Recognition of a PC4 domain protein by a nanobody

The surface covered by this nanobody combines loops rich in lysine and arginine with a largely nonpolar patch of strand built around a phenylalanine. It belongs to a Roseobacteraceae protein containing a transcriptional coactivator p15 (PC4) C-terminal domain. All structures and binding effects described here are computed rather than measured, and they may be mistaken.

The target sequence, possibly one domain of the protein, is: MIDLTKNRREVIRVRQREFNGQRIVDVRLFFPGADGEMCPSRKGLSVPLDRATDLADAIRAVTAQENVDDD

The starting nanobody (VHH) is: QVQLVETGGGLVQAGGSLRLSCAASGNISEFNILGWYRQAPGKQRELVAAITADDMTNYADSVQGRFTISRDNAKNAVYLQMNSLTPEDTAVYFCNAYRDDDLNFGGDTDYWGQGTQVTVSS

Modelled complex:
Amino acid sequence: MIDLTKNRREVIRVRQREFNGQRIVDVRLFFPGADGEMCPSRKGLSVPLDRATDLADAIRAVTAQENVDDD
Amino acid sequence: QVQLVETGGGLVQAGGSLRLSCAASGNISEFNILGWYRQAPGKQRELVAAITADDMTNYADSVQGRFTISRDNAKNAVYLQMNSLTPEDTAVYFCNAYRDDDLNFGGDTDYWGQGTQVTVSS
């Protein structure tokens, strides 16, 4: 798993998991718990493992844009 | 500036219950993490319960099942319901609110209340 710092308390955690026999990549906000453990929040999403590269490619493509997208 | 004011502390017999309230002068929906900490004499301040903006909660093992954190965004208030109190729960309880500014480095802010005393007698 890989943690990306969001702020002084929260991290974005990227990890591979198994859910109902399916391999997924989970991208989720984690916050510090009372006993020193990082805890998952409800903010995040999971993608099937075979779609995770498509998501990464989309993020790279949007990062290269000159203009912002409309709401 | 956001101000936090705790109320609801006091003296209670073991086995009793208390409800702590934390009134905020600002919009609590803007905070990433809200929490209750406690500090007993001679001990370090410890996190008791936390609630995120998306209503995920976490509790210290010593209070799990007895304490419940909640919030009311309309009233700008955070609560701690404390049941089945024991003398080990005796402490000053502090409300904490944490907000980042995703667009500014160093914009992270903690706000602390002044604390409310909870005393649990045998």

Numbering is sequential along each chain and follows no antibody scheme. In the starting model, the binder's CDR3 loop meets target residues Lys6 to Arg9, and CDR1 reaches Arg9 and Glu10. CDR2 covers target Phe31, Gly33 and Ala34, along with Ser41 to Lys43. Each variant is made from and compared with the template, meaning the best design so far.

The first variant is T52Y+Y59L. Binder Thr52 rests against target Phe31, while binder Tyr59 only grazes target Ala34. The pair scores far below the template and yields no reliable model of the complex. The loss cannot be assigned to either substitution, and the starting design remains the template.

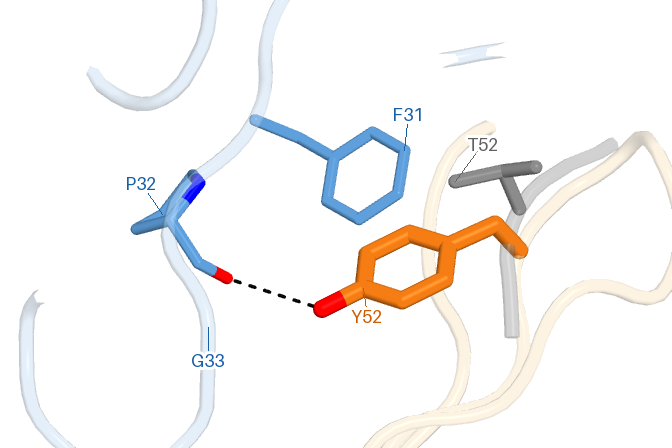
T52Y is shown with target Phe31, Pro32 and Gly33, with the old side chain gray, the new one orange and the target's residues blue. Dashes in these pictures mark polar contacts in a single prediction; the text goes by what most predictions agree on, which may be fewer bonds.

In A53S+N58S+D100S, binder Ala53 starts in marginal contact with target Lys43. Binder Asn58 lies against target Phe31, Gly33 and Cys39 and hydrogen bonds to the Ala34 backbone. Binder Asp100 forms a salt bridge with target Lys6 and a hydrogen bond with Asn7, but sits near Glu10. The combination is predicted to be beneficial and becomes the template. Ser53 gains a hydrogen bond to Lys43, Ser58 keeps the Gly33 contact and the backbone bond, and Ser100 stays against Asn7. The added bond and relief of repulsion from Glu10 may outweigh the lost salt bridge, although no single effect is isolated.

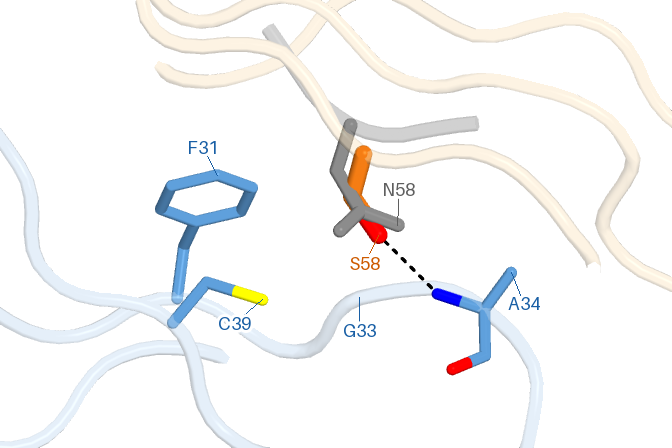
N58S is shown with target Phe31, Gly33, Ala34 and Cys39.

D55L+T57V+Y59W alters three peripheral CDR2 residues: Asp55 brushes target Arg42, Thr57 brushes Phe31, and Tyr59 brushes Ala34 and Asp35. The variant scores below the template and is set aside. Leu55 makes no persistent contact, and Val57 and Trp59 remain as marginal as their predecessors. The added hydrophobic surface apparently finds little to cover, and removing a negative charge near Arg42 may also carry a cost.

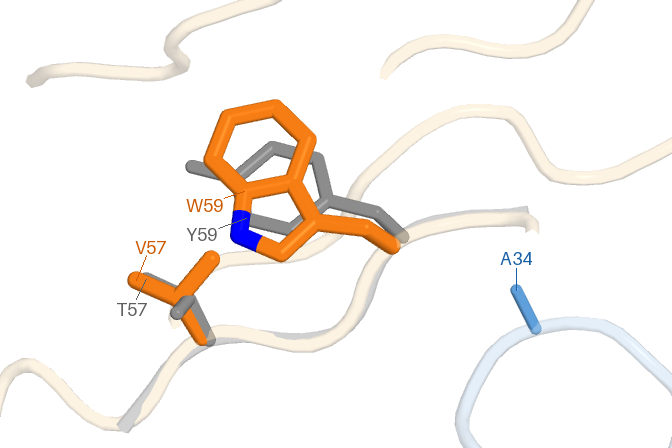
Y59W and T57V are shown with target Ala34.

S53R+S58Y+D108N replaces the binder serines bonded to target Lys43 and the Ala34 backbone, together with binder Asp108, which holds target Arg8 by a salt bridge and a bond to its backbone. The predicted effect is strongly deleterious, and no dependable binding geometry emerges. Plausible causes include an arginine placed beside a lysine, crowding at position 58 and the loss of charge opposite Arg8.

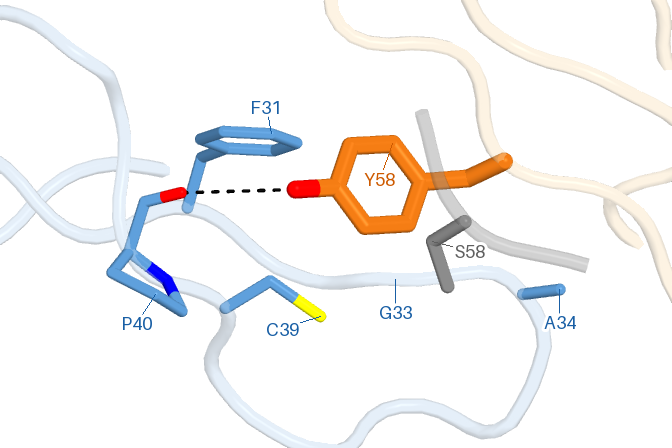
S58Y is shown with target Phe31, Gly33, Ala34, Cys39 and Pro40.

In D54E+T57S+D102L, binder Asp54 initially hydrogen bonds with target Arg42 and lies against Lys43, binder Thr57 skims Phe31, and binder Asp102 pairs with Lys6. This variant scores far below the template and cannot be placed on the target with confidence. Glutamate may be too long to preserve the bond to the Arg42 backbone, and leucine cannot replace a salt bridge.

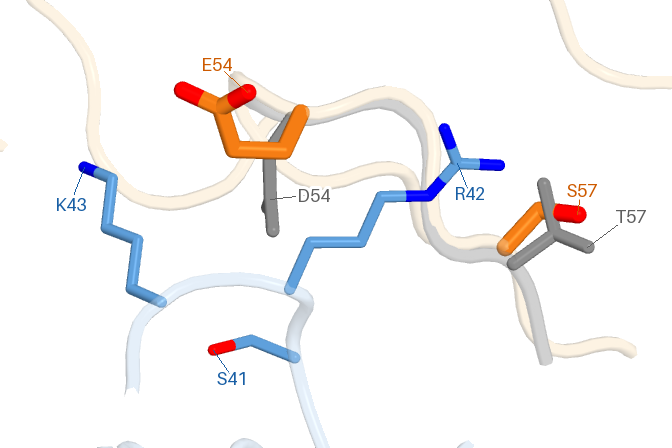
D54E and T57S are shown with target Ser41, Arg42 and Lys43.

N96Q+Y98F changes two CDR3 residues. Asn96 hydrogen bonds to target Arg9, while Tyr98 lies along target Asn7, Arg8 and Arg9 and bonds to Asn7 and the Arg8 backbone. The pair is predicted to be neutral, so the template is unchanged. Gln96 only just reaches Arg9, and Phe98 keeps the packing without the hydrogen bonds. This suggests that the ring at position 98 matters more than its hydroxyl.

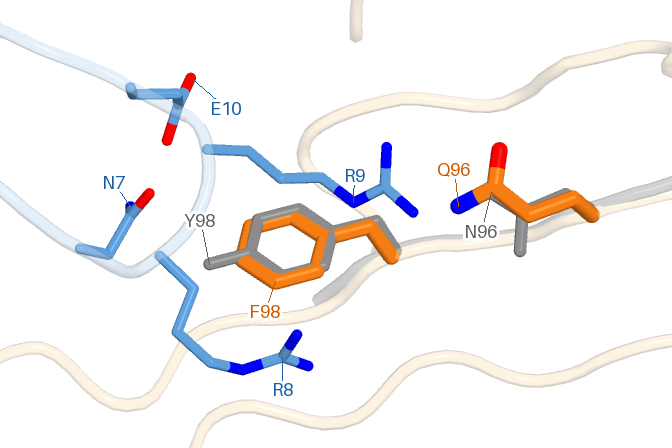
Y98F and N96Q are shown with target Asn7, Arg8, Arg9 and Glu10.

D54T+S58G+Y98L involves binder Asp54 at target Arg42, binder Ser58 at Gly33 and Ala34, and binder Tyr98 along Asn7 to Arg9. It scores far below the template, leaving no credible complex to inspect. A carboxylate, a hydroxyl and a flat aromatic face disappear together from separate parts of the interface, and any of these losses could be responsible.

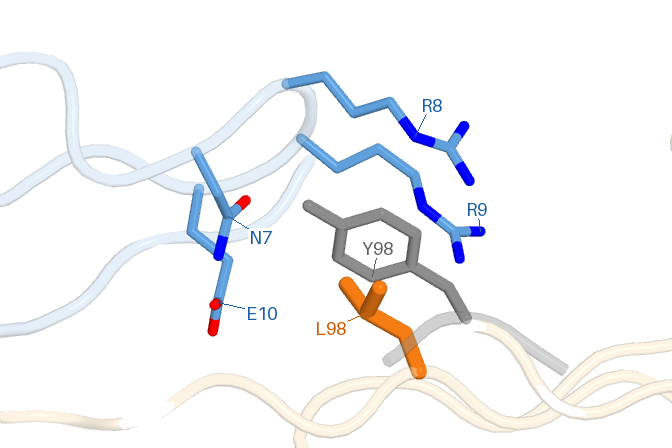
Y98L is shown with target Asn7, Arg8, Arg9 and Glu10.

N32A+S58G+D108E replaces binder Asn32, which hydrogen bonds to target Glu10, as well as the serine at target Ala34 and the aspartate at target Arg8. The set is predicted to be strongly deleterious, and its placement is uncertain. Alanine and glycine offer no side-chain hydrogen bonds, while glutamate keeps the charge but may hold it in an unsuitable place.

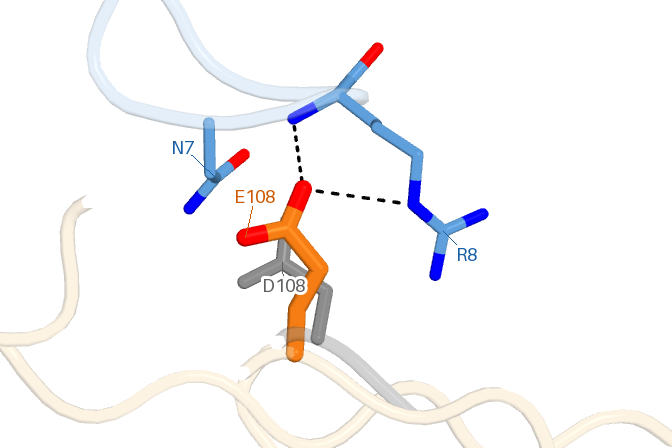
D108E is shown with target Asn7 and Arg8.

In Y59L+L103G, binder Tyr59 starts in light contact with target Ala34 and Asp35, and binder Leu103 has no lasting contact. The variant scores above the template and replaces it. Leu59 still only grazes Ala34 and Gly103 stays clear of the target, although binder Ile33 now meets target Pro32. The contacts at the substituted positions do not explain the gain, which may reflect a change in loop conformation. Leu59, also present in the first variant, is evidently acceptable in this setting.

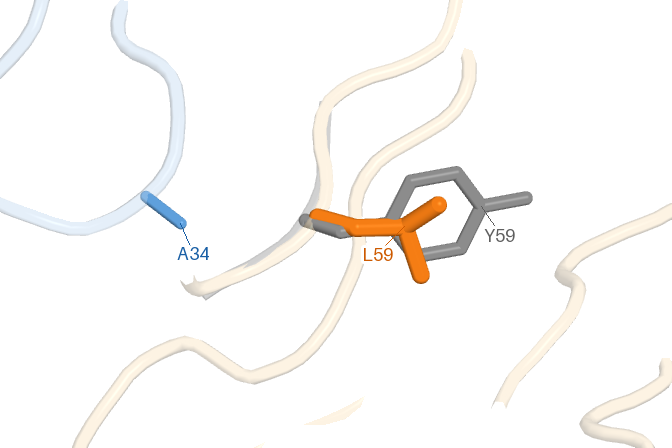
Y59L is shown with target Ala34.

T52V+S58R changes two binder residues that now both touch target Phe31, with Ser58 also meeting Gly33 and bonding to the Ala34 backbone. The pair scores far below the template and gives no trustworthy complex. Valine preserves the shape of threonine but lacks its hydroxyl, and arginine may be too large for a site so close to the target backbone.

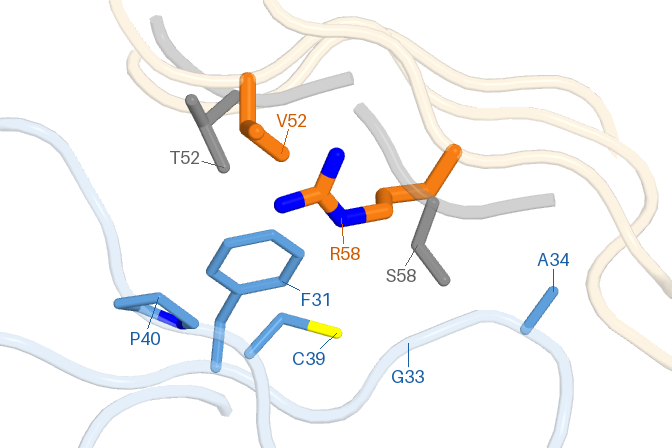
S58R and T52V are shown with target Phe31, Gly33, Ala34, Cys39 and Pro40.

Y98D+D108E replaces the binder's ring along target Asn7 to Arg9 and lengthens its acid paired with Arg8. A strongly deleterious effect is predicted, with no reliable pose. Although the target loop is basic, extra negative charge apparently cannot make up for the lost ring, the displaced carboxylate, or both.

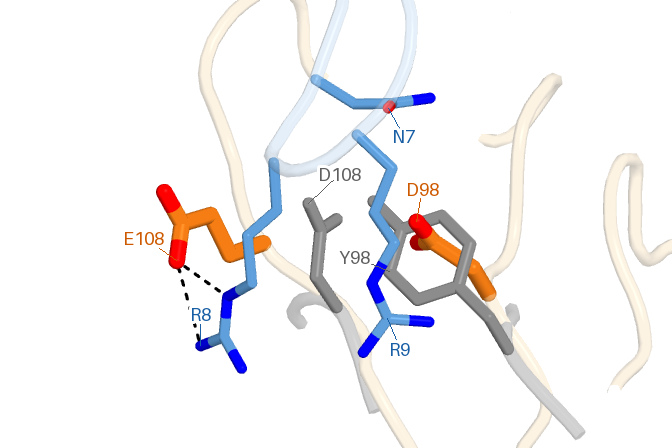
Y98D and D108E are shown with target Asn7, Arg8 and Arg9.

S53Y+Y98E exchanges binder Ser53, bonded to target Lys43, and the same ring along Asn7 to Arg9. It too scores far below the template, and its contacts cannot be assigned. Bulk at position 53 may contribute. Every variant lacking an aromatic residue at 98 has fared badly, though always in the company of other substitutions.

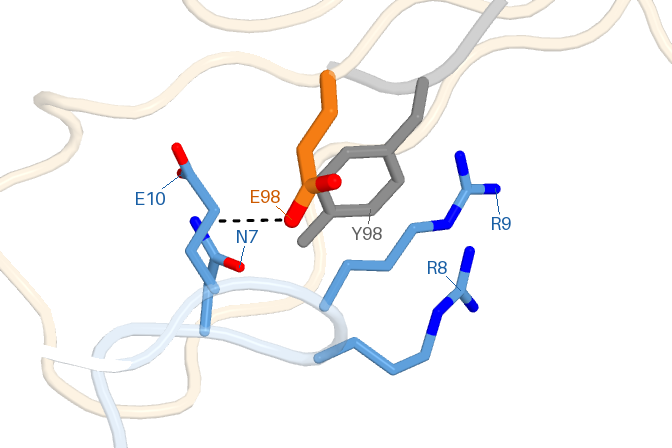
Y98E is shown with target Asn7, Arg8, Arg9 and Glu10.

In T52F+D110S, binder Thr52 begins against target Phe31, and binder Asp110 forms salt bridges with target Arg8 and Arg9. The variant is predicted to be strongly deleterious and has no well-defined binding mode. Loss of the salt bridges is a reasonable explanation, but the phenylalanine could also be at fault.

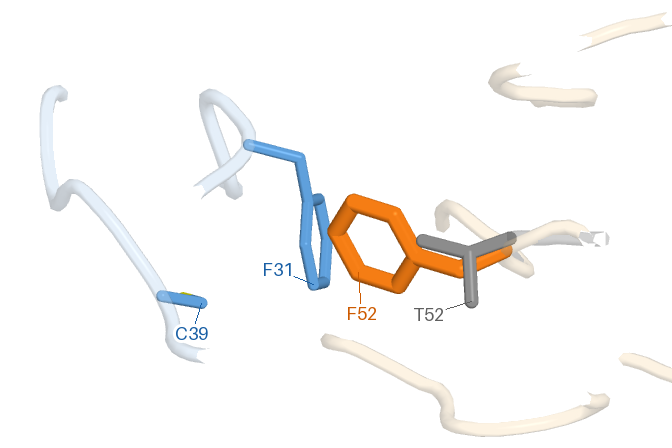
T52F, laid onto the template's pose, is shown with target Phe31 and Cys39.

I33L+T52Y+Y98F makes a substitution in each CDR. Binder Ile33 contacts target Arg9, Phe31 and Pro32, binder Thr52 contacts Phe31, and binder Tyr98 lies along Asn7 to Arg9. The variant scores above the template and is carried forward. Leu33 retains Phe31 and Pro32, Phe98 retains the ring packing, and binder Phe105 now meets target Lys6. Tyr52 spreads across target Glu10, Phe31, Ser41 and Lys43 and hydrogen bonds to Glu10. That broader contact is a likely source of the gain, but T52Y was also part of the unsuccessful first variant, so its value probably depends on the surrounding residues.

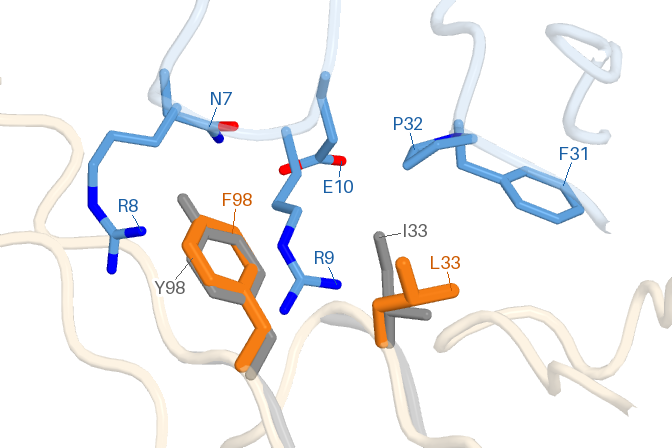
Y98F and I33L are shown with target Asn7 to Glu10, Phe31 and Pro32.

N96Q+G106A+G107S changes binder Asn96, bonded to target Arg9, and two CDR3 glycines with no stable target contact. The predicted effect is neutral, and the template stays. Gln96 makes only a glancing contact with Arg9, Ala106 and Ser107 remain unengaged, and binder Phe105 leaves target Lys6. The lost contacts appear to contribute little.

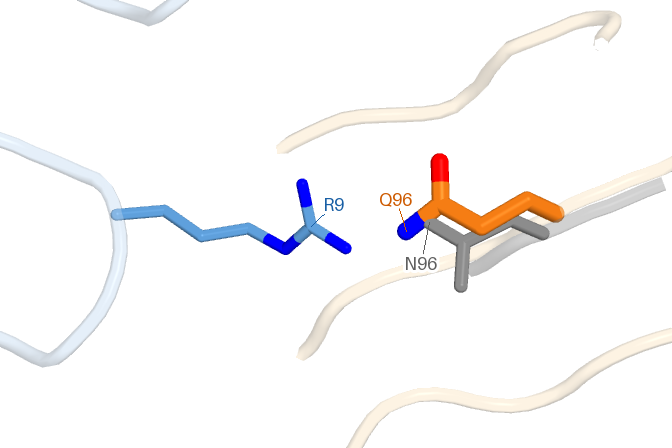
N96Q is shown with target Arg9.

E30I+N96Q+T109I alters the same partner of Arg9 along with binder Glu30, which has no steady contact, and binder Thr109, which skims target Arg8. It scores about level with the template and is not adopted. Neither isoleucine adds a contact, Gln96 again loses the hydrogen bond, and binder Phe105 again leaves Lys6. Binder Tyr37 gains a hydrogen bond to Arg9, which may compensate.

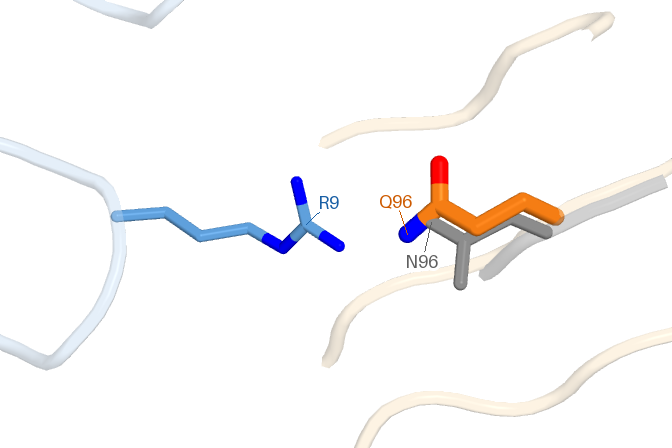
N96Q is shown beside target Arg9.

In D101E+T109I, binder Asp101 starts without a persistent partner and binder Thr109 lies at the edge of target Arg8. This pair is predicted to be neutral and leaves the template in place. Glu101 and Ile109 are just as peripheral, which probably explains their tolerance. Elsewhere, binder Asp108 recovers a salt bridge to Arg8 that the current template lacks, while binder Phe105 loses contact with Lys6.

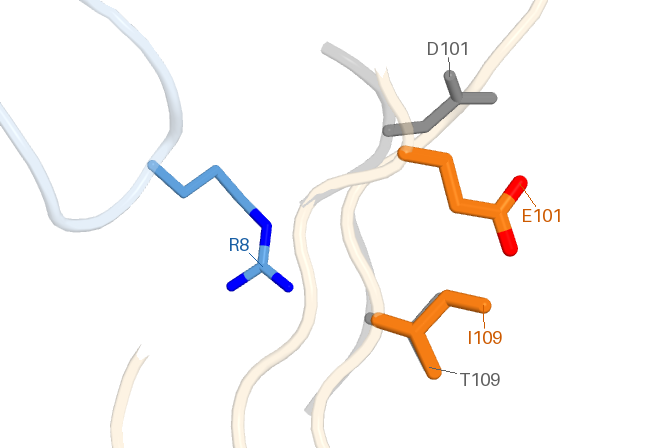
T109I and D101E are shown with target Arg8.

The best design overall carries I33L+T52Y+A53S+N58S+Y59L+Y98F+D100S+L103G. It scores far above the starting nanobody, although its interface is predicted with only moderate confidence.

Its sequence is: QVQLVETGGGLVQAGGSLRLSCAASGNISEFNLLGWYRQAPGKQRELVAAIYSDDMTSLADSVQGRFTISRDNAKNAVYLQMNSLTPEDTAVYFCNAFRSDDGNFGGDTDYWGQGTQVTVSS

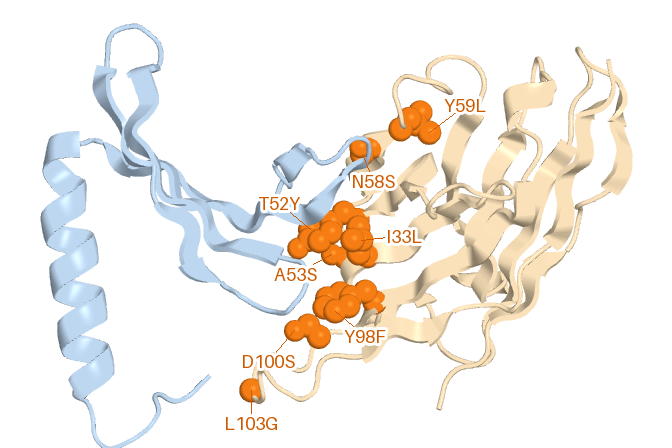
The whole final complex is shown with the target pale blue, the binder pale orange and the side chains that differ from the start as orange spheres.

For this target, the predictions favor a binder that combines aromatic packing with short polar side chains. Binder position 98 suits a ring, either phenylalanine or tyrosine, laid along target Asn7 to Arg9. Target Phe31 is covered by binder Leu33, Met56 and, in a suitable background, Tyr52, which joins binder Asn32 in bonding to target Glu10. The basic loops are met by binder aspartates: Asp54 at Arg42, Asp102 at Lys6, Asp108 at Arg8, and Asp110 at Arg8 and Arg9. Serines are favored as a group at binder positions 53, 58 and 100, where they bond to target Lys43, the Ala34 backbone and Asn7.

The predictions disfavor variants that remove the ring at 98, lengthen or neutralize those aspartates, put large residues at 53 or 58, or put glycine at 58, though each of these warnings rests on combined substitutions. Position 96 tolerates glutamine, and adding hydrophobic bulk at the rim of the interface brings no predicted benefit.